# Side-chain swaps in a nanobody against a dioxygenase LigA subunit

The target is a bacterial extradiol ring-cleavage dioxygenase LigAB LigA subunit domain-containing protein.

Target sequence: MAAVTPESSAHYHFPPAAAYRLNRCLFALKSDDAFRARYVADPDGAMRALGLDEADQAALRGGDRDDLVARGAHPYLVFMADLRLRMDRGTTTFEYF

Starting nanobody, numbered sequentially along the chain: QVQLVESGGGLVQAGGSLRLSCAASGSTDSISNYGWYRQAPGKQRELVAAIYSSGGDKYGDFVKGRFTISRGNAKNTVYLQMNSLSVEDTAVYYCAALAWISSFYYKIYWGQGTQVTVSS

Modelled complex:
């Protein structure tokens, strides 16, 4: 079977998979209360579950907005994910530690 | 970096009371929440109580109103008042702090634990 995977580079010239997964993570951080809670409790596990590679995980751990944008993160998602994490800072639960 | 030091554990008779303390030092302004966990031999670690920077708190179901978490005036000391203790409360009690490391990364810091032993 010679079927091309959905993300084969032979048929797709958009940003690298790492940029796609990084933006999915940022979108989930802004939009998904349950994912955000899991991320705060275990950010490394949450990043692995979304398939982020080590370079993307290191970029998120560093938190530098310019580095994230240079890696292909959408500036709006970086801003909104950061805002939502700051809004939730004082209510994060320890349940999953 | 944050360091947590527990104190106040020990031996107490059933029905008695004990007050645990946790002193945080280092980058304590980054701490969003404090918590107490416990682990008895052969059991999984479980949440006892949490206190949030917003002022809210949460307790494990087994607490049933017997324990109270609180912060000291300086906000870098956390207490756990434990009343009406039973043998089933025997465990190592750990202080934990959830800290904001950067815009997108949190880290949990743990103390070394303090033993609480309740005798019948």
């Amino acid at each position: 079977m010679a079927a091309v995977t959905p993300e084969s580079s032979a048929h797709y010239h958009f940003p690298p998979a790492a940029a796609y997964r990084l933006n999915r993570c940022l979108f989930a951080l802004k939009s998904d209360d349950a994912f955000r809670a899991r991320y705060v409790a275990d950010p490394d596990g949450a990043m692995r579950a979304l398939g982020l590679d080590e370079a993307d995980q290191a970029a998120l751990r560093g938190g530098d907005r310019d580095d994230l944008v240079a890696r292909g993160a959408h500036p709006y998602l970086v801003f909104m994910a950061d805002l939502r994490l700051r809004m939730d800072r004082g209510t994060t639960t320890f349940e999953y530690f | 970096q944050v360091q947590l030091v527990e104190s106040g554990g020990g031996l107490v008779q059933a029905g008695g009371s004990l007050r645990l303390s946790c002193a945080a030092s280092g980058s304590t302004d980054s701490i969003s929440n404090y918590g107490w966990y416990r682990q008895a031999p052969g059991k999984q670690r479980e949440l006892v109580a949490a206190i949030y920077s917003s002022g809210g708190d949460k307790y494990g179901d087994f607490v049933k109103g017997r324990f109270t978490i609180s912060r000291g005036n300086a906000k870098n000391t956390v207490y756990l008042q434990m009343n009406s203790l039973s043998v089933e409360d025997t465990a190592v009690y750990y202080c934990a702090a959830l800290a904001w490391i950067s815009s997108f990364y949190y880290k949990i810091y743990w103390g070394q634990g303090t033993q609480v032993t309740v005798s019948s």

Every structure and binding verdict here comes from computation, not experiment.

## Round 1: Y52->N and S53->R

Does this CDR2 pair gain or lose predicted affinity against the start?

Prediction: It gains.

Binder Y52 lies along target G90 through T93, while the smaller asparagine touches only T93. Position 53 goes from grazing target G90 to having no stable partner. Elsewhere, binder S102, S103 and Y106 gain hydrogen bonds to target R89, so the benefit may be indirect. Both swaps carry forward as the current lead.

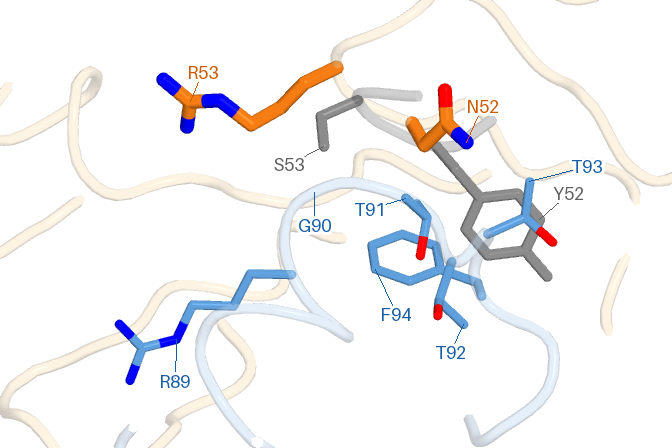
Y52->N and S53->R beside target R89 through F94, with old side chains gray, new ones orange and target residues blue. These views use one predicted model apiece and draw its polar contacts as dashes; a bond that most other predictions lack is treated as absent in the text.

## Round 2: Y34->F and L98->I

Do these swaps help or hurt modelled binding?

Prediction: They hurt.

Binder Y34 has no stable partner, but L98 rests against target V40, F94 and F97. Isoleucine branches closer to the backbone and may fit that greasy patch poorly, though the variant has no reliable placement to confirm it. The lead stands.

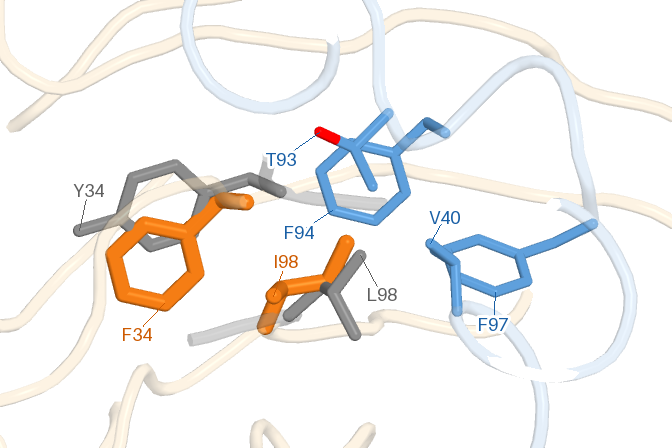
L98->I and Y34->F near target V40, F94 and F97.

## Round 3: L98->I and S102->I

By the best estimate, does this pair strengthen, weaken or preserve binding?

Prediction: It weakens binding greatly.

Besides altering L98 again, it replaces a serine that hydrogen-bonds to the backbone of target R61 with a bulkier, nonpolar side chain. The resulting complex is too uncertain to read, and neither swap is kept.

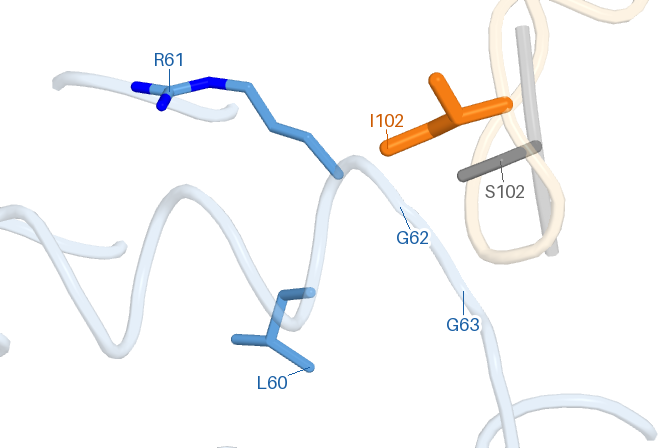
S102->I beside target L60 through G63.

## Round 4: Y106->G

Is predicted affinity gained or lost with glycine at 106?

Prediction: Gained.

The tyrosine touches target V40 and hydrogen-bonds to R89, whereas glycine merely brushes P43. However, binder W100 now reaches target V40. Removing the large ring plausibly lets CDR3 settle better. This variant becomes the current lead.

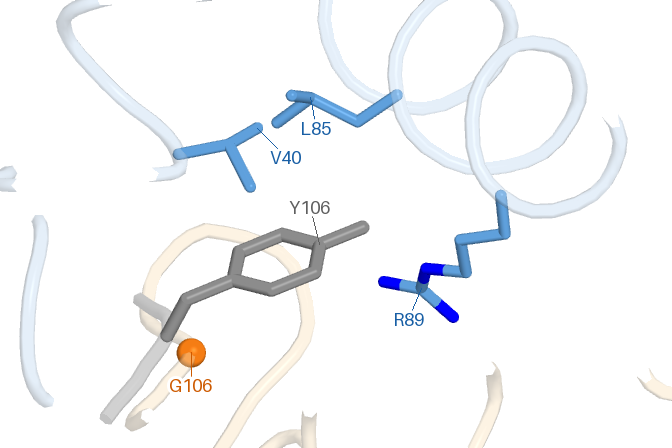
Y106->G with target V40, L85 and R89.

## Round 5: Y34->K and A97->I

Does this pair hurt or help computed binding?

Prediction: It hurts badly.

Neither original residue holds the target steadily, and both replacements only graze target F97. The contacts do not explain the drop, and the lead stays.

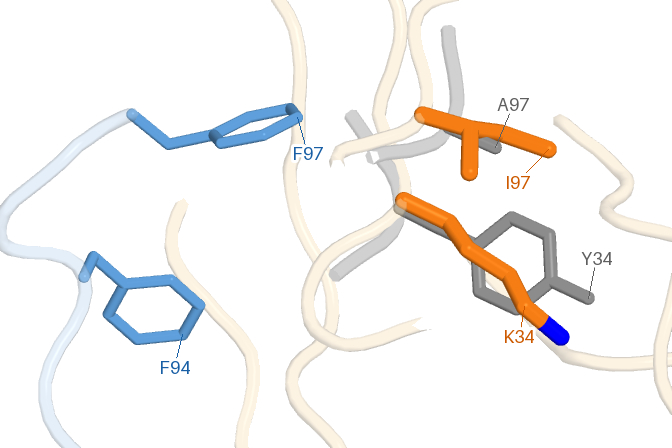
Y34->K and A97->I near target F94 and F97.

## Round 6: N33->V and N52->L

Should we expect stronger, weaker or unchanged binding?

Prediction: Weaker.

Leucine covers more of the target around G90 to F94 than asparagine does, and valine adds contact with target F97. But binder N33's hydrogen bond to the target T92 backbone disappears, and the extra nonpolar contact may not repay it. Both swaps are dropped.

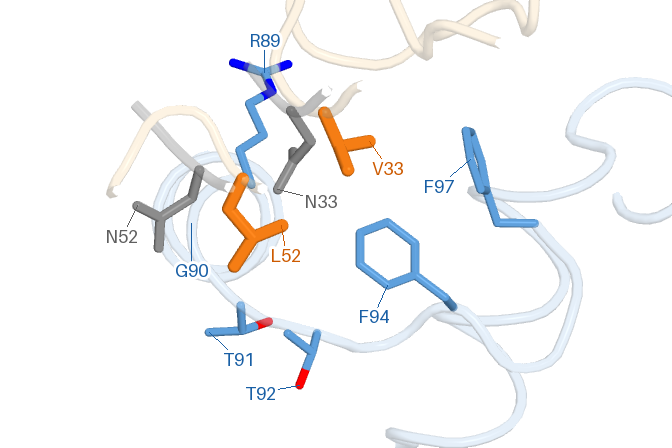
N52->L and N33->V with target G90, T92, F94 and F97.

## Round 7: S32->R and A50->G

Does this variant gain or lose modelled affinity?

Prediction: It loses heavily.

In the lead, binder S32 touches target R89 and binder A50 touches target F94. Arginine could repel R89, and glycine removes a methyl group, but without a trustworthy complex these explanations remain guesses. The lead holds.

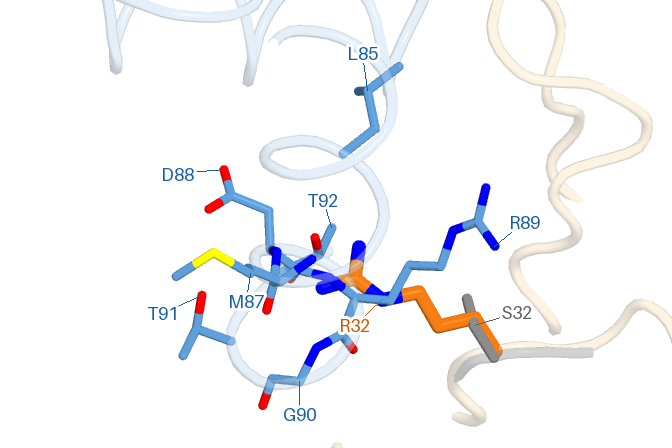
S32->R, overlaid on the earlier design's pose, near target D88, R89 and G90.

## Round 8: Y105->W and K107->D

Do these CDR3 swaps help or hurt predicted binding?

Prediction: They hurt severely.

Binder Y105 sits against target P43, D44 and R61 and hydrogen-bonds to D44, while K107 has no lasting contact. Tryptophan is larger and lacks the hydroxyl, which may matter, although the variant cannot be placed reliably. Neither swap stays.

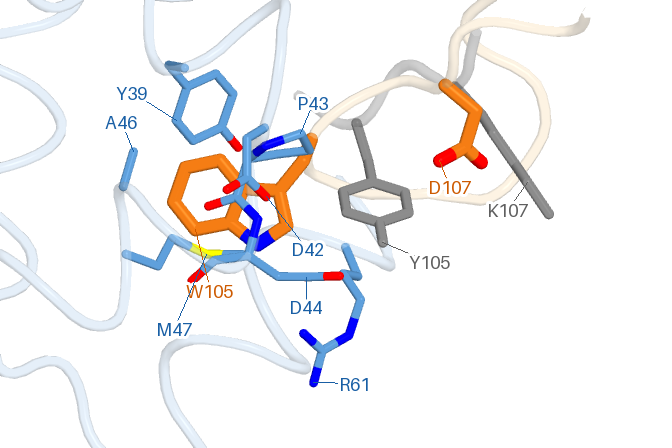
Y105->W and K107->D, overlaid on the earlier design's pose, near target P43, D44 and R61.

## Round 9: S54->N

Is asparagine at 54 estimated to strengthen, weaken or preserve binding?

Prediction: It roughly preserves it.

The serine has no stable partner, while asparagine hydrogen-bonds to the backbone of target G90. That bond may simply replace one to water. The lead is unchanged.

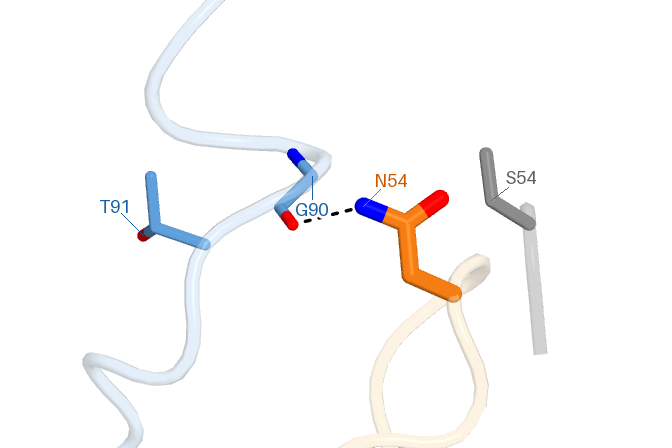
S54->N beside target G90 and T91.

## Round 10: S102->R and Y105->R

Do these arginines bring a gain or loss in computed affinity?

Prediction: A large loss.

Both original residues contact target R61, so the swaps could crowd positive charges together. No dependable structure emerges to check this, and the lead remains.

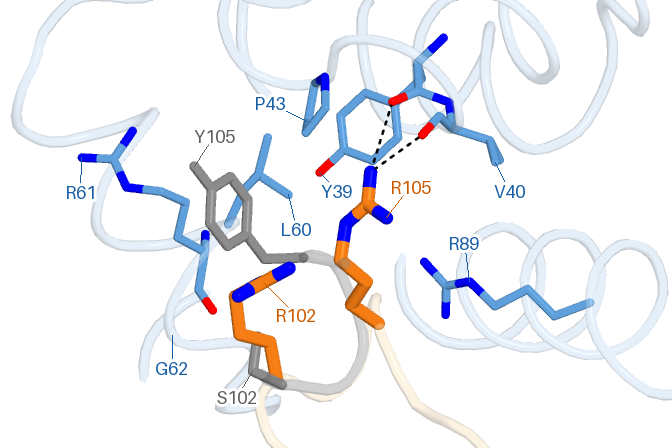
Y105->R and S102->R near target P43, R61 and G62.

## Round 11: W100->Y and S102->T

Does this pair hurt or help modelled binding?

Prediction: It hurts a great deal.

Tyrosine keeps tryptophan's contact with target R89 but misses V40. Threonine retains the bond to target R61 and also presses on G62, while binder F104 trades target L68 for L29. The extra methyl may nudge the loop. Both swaps are discarded.

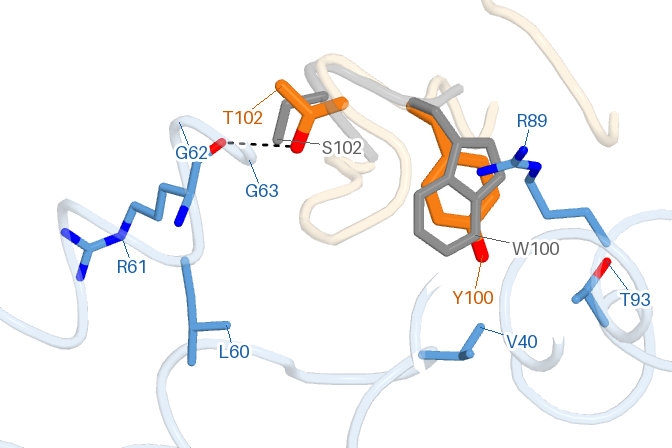
S102->T and W100->Y with target V40, R61, G62 and R89.

## Round 12: S102->N

Is binding expected to strengthen, weaken or hold with asparagine at 102?

Prediction: It weakens sharply.

Asparagine bonds to the backbone of target G62 as well as R61, and other contacts appear, yet binder L98 loses target V40. The site seems to suit serine's small size, and added hydrogen bonds do not compensate. Serine stays.

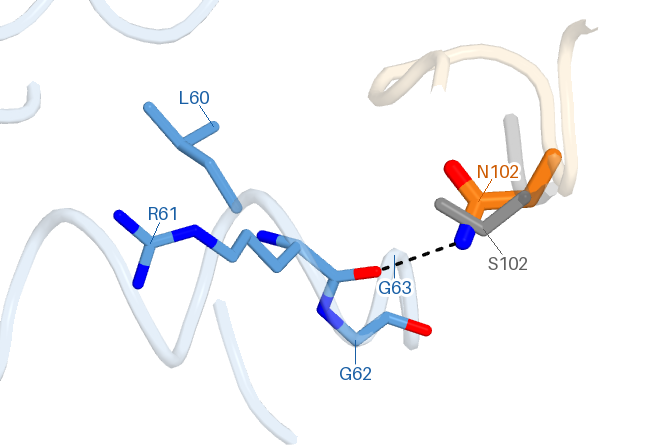
S102->N beside target L60 through G63.

## Round 13: W100->Y

Does this swap alone gain or lose predicted affinity?

Prediction: It loses.

The smaller ring again keeps target R89 and gives up V40, so tryptophan's reach probably matters, and it stays. The drop is milder than in round 11, suggesting that S102->T carries its own cost.

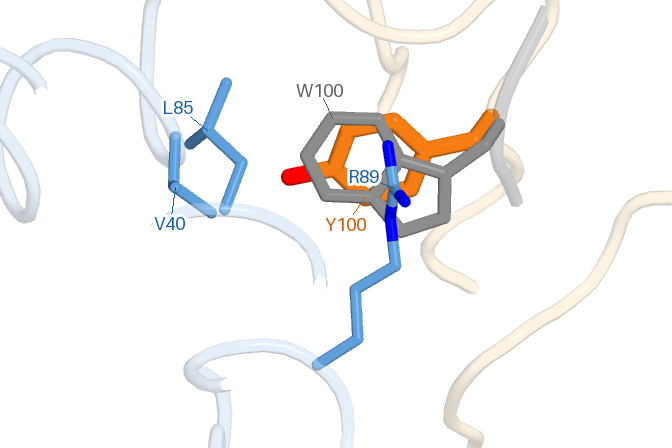
W100->Y with target V40, L85 and R89.

## Round 14: R53->S and G106->P

Do these swaps help or hurt computed binding?

Prediction: They help.

Where glycine only skims target P43, proline nestles against Y39, V40 and P43, and binder W100 picks up target L85. Proline's compact ring may also steady the loop. Position 53 has no stable contact either way, though the pairing leaves each swap's share unresolved. Both enter the current lead.

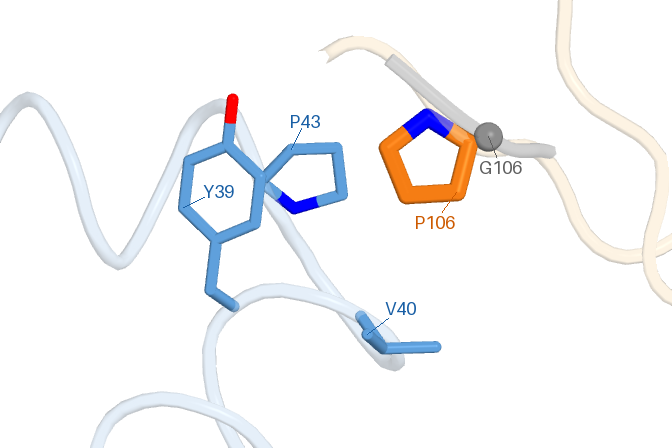
G106->P beside target Y39, V40 and P43.

## Round 15: W100->D and F104->M

By the best estimate, is binding stronger, weaker or preserved?

Prediction: Far weaker.

Binder F104 fills a largely hydrophobic pocket among the target's helices, and methionine no longer reaches its L29, L68 or V78. Aspartate at 100 loses target L85 and scarcely meets R89. Lost nonpolar burial is a likely cause, and both aromatics stay.

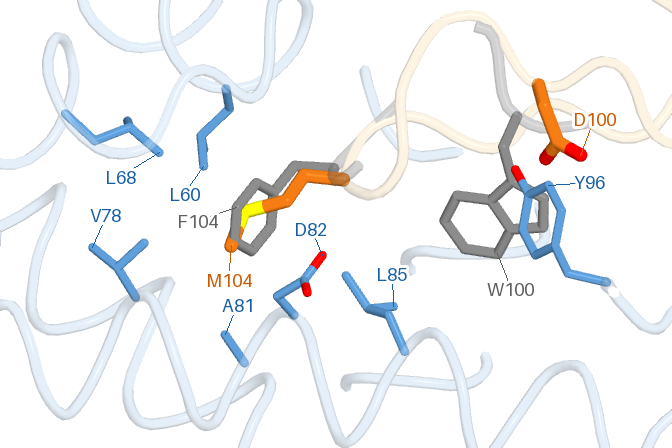
F104->M and W100->D with target L60, L68, V78 and L85.

## Round 16: T28->I and Y105->G

Is modelled affinity gained or lost here?

Prediction: Lost, by a wide margin.

Position 28 has no steady partner before or after. Glycine at 105 gives up target P43 and the D44 hydrogen bond, and binder Y37 loses target F94. The missing tyrosine is the likelier culprit, though it is not tested alone. The lead stands.

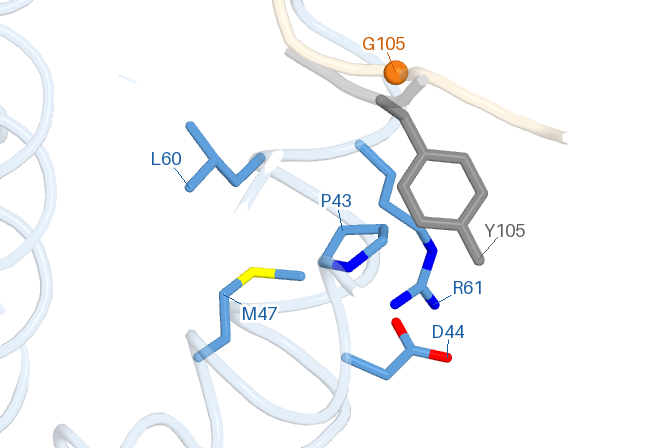
Y105->G near target P43, D44 and R61.

## Round 17: K58->Q and P106->L

Does this combination hurt or help predicted binding?

Prediction: It hurts greatly.

Neutral glutamine cannot keep lysine's salt bridge to target E95. Leucine still touches target V40 and P43 but misses Y39, and it lacks proline's rigidity. Either change could be responsible, and neither is kept.

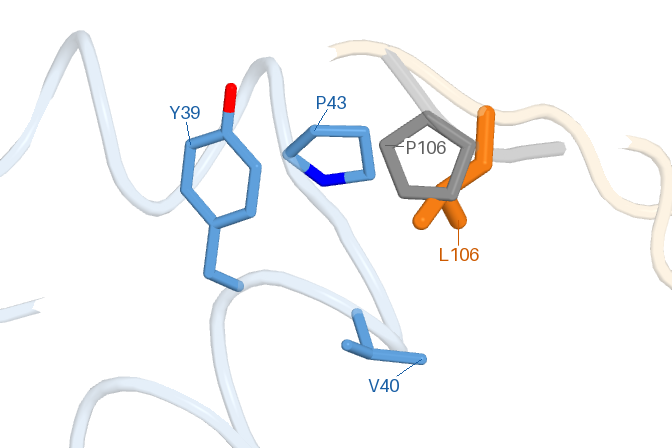
P106->L beside target Y39, V40 and P43.

## Round 18: S32->D and S102->K

Are these charges expected to strengthen, weaken or preserve binding?

Prediction: They weaken it severely.

Aspartate turns a simple contact with target R89 into a salt bridge. However, lysine lies against target R61 and G62 without serine's hydrogen bond, and binder K58 loses its bridge to target E95. The losses apparently dominate, so the lead holds.

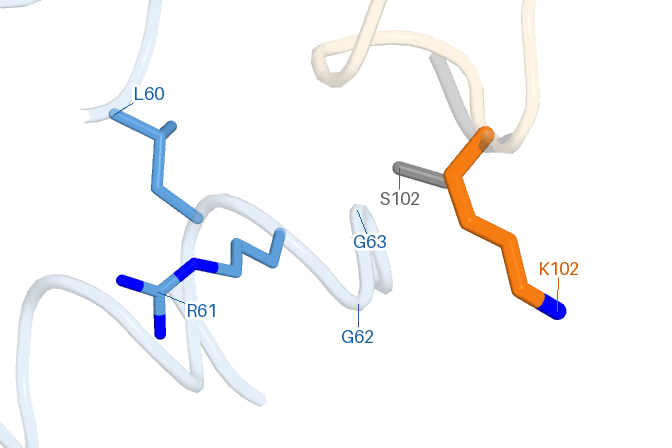
S102->K beside target L60 through G63.

## Round 19: S102->N and P106->S

Does this variant gain or lose computed affinity?

Prediction: It loses.

Asparagine again bonds to the backbones of target R61 and G62. Serine exchanges proline's nonpolar contacts for a hydrogen bond to the target V40 backbone, and binder Y37 loses its bond to target F94. New polar contacts seem not to make up for the altered fit, and both swaps are dropped.

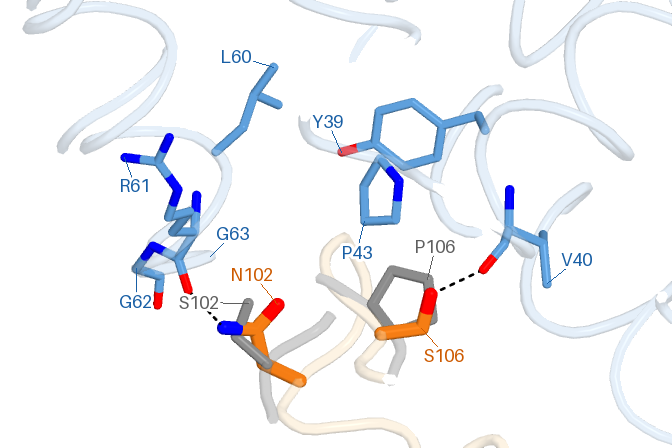
S102->N and P106->S with target V40, P43, R61 and G62.

## The resulting design

The best of the series is the round 14 lead: QVQLVESGGGLVQAGGSLRLSCAASGSTDSISNYGWYRQAPGKQRELVAAINSSGGDKYGDFVKGRFTISRGNAKNTVYLQMNSLSVEDTAVYYCAALAWISSFYPKIYWGQGTQVTVSS

It differs from the start by Y52->N and Y106->P, since position 53 returns to serine. Its predicted binding is far better than the start's, with moderate confidence in the modelled interface.

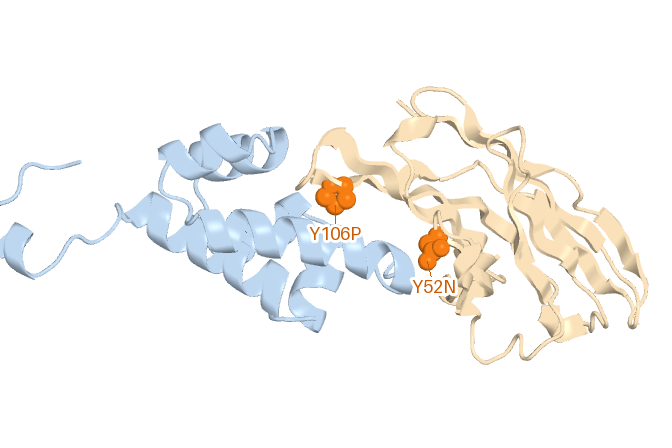
The whole complex, target pale blue and binder pale orange, with the side chains from Y52->N and Y106->P as orange spheres.

## What this target wants

The predictions favor an aromatic CDR3 core. Binder F104 fills the pocket lined by target L26, L29, L60, L68 and V78. Binder W100 spreads over target L85 and R89, and binder Y105 supplies a ring and a hydrogen bond to target D44. Beside them, compact residues fare best: serine at 102 against the target R61 backbone, and proline at 106 against target Y39, V40 and P43.

Along the target's tail, the favored design uses N52 to bond with target G90, Y37 and L98 to cover target F94, and a positive K58 to pair with target E95.

The predictions argue against enlarging S102, shrinking the aromatics or trading a snug fit for extra hydrogen bonds. That advice is firmest at positions 100 and 102, where single swaps isolate the effect.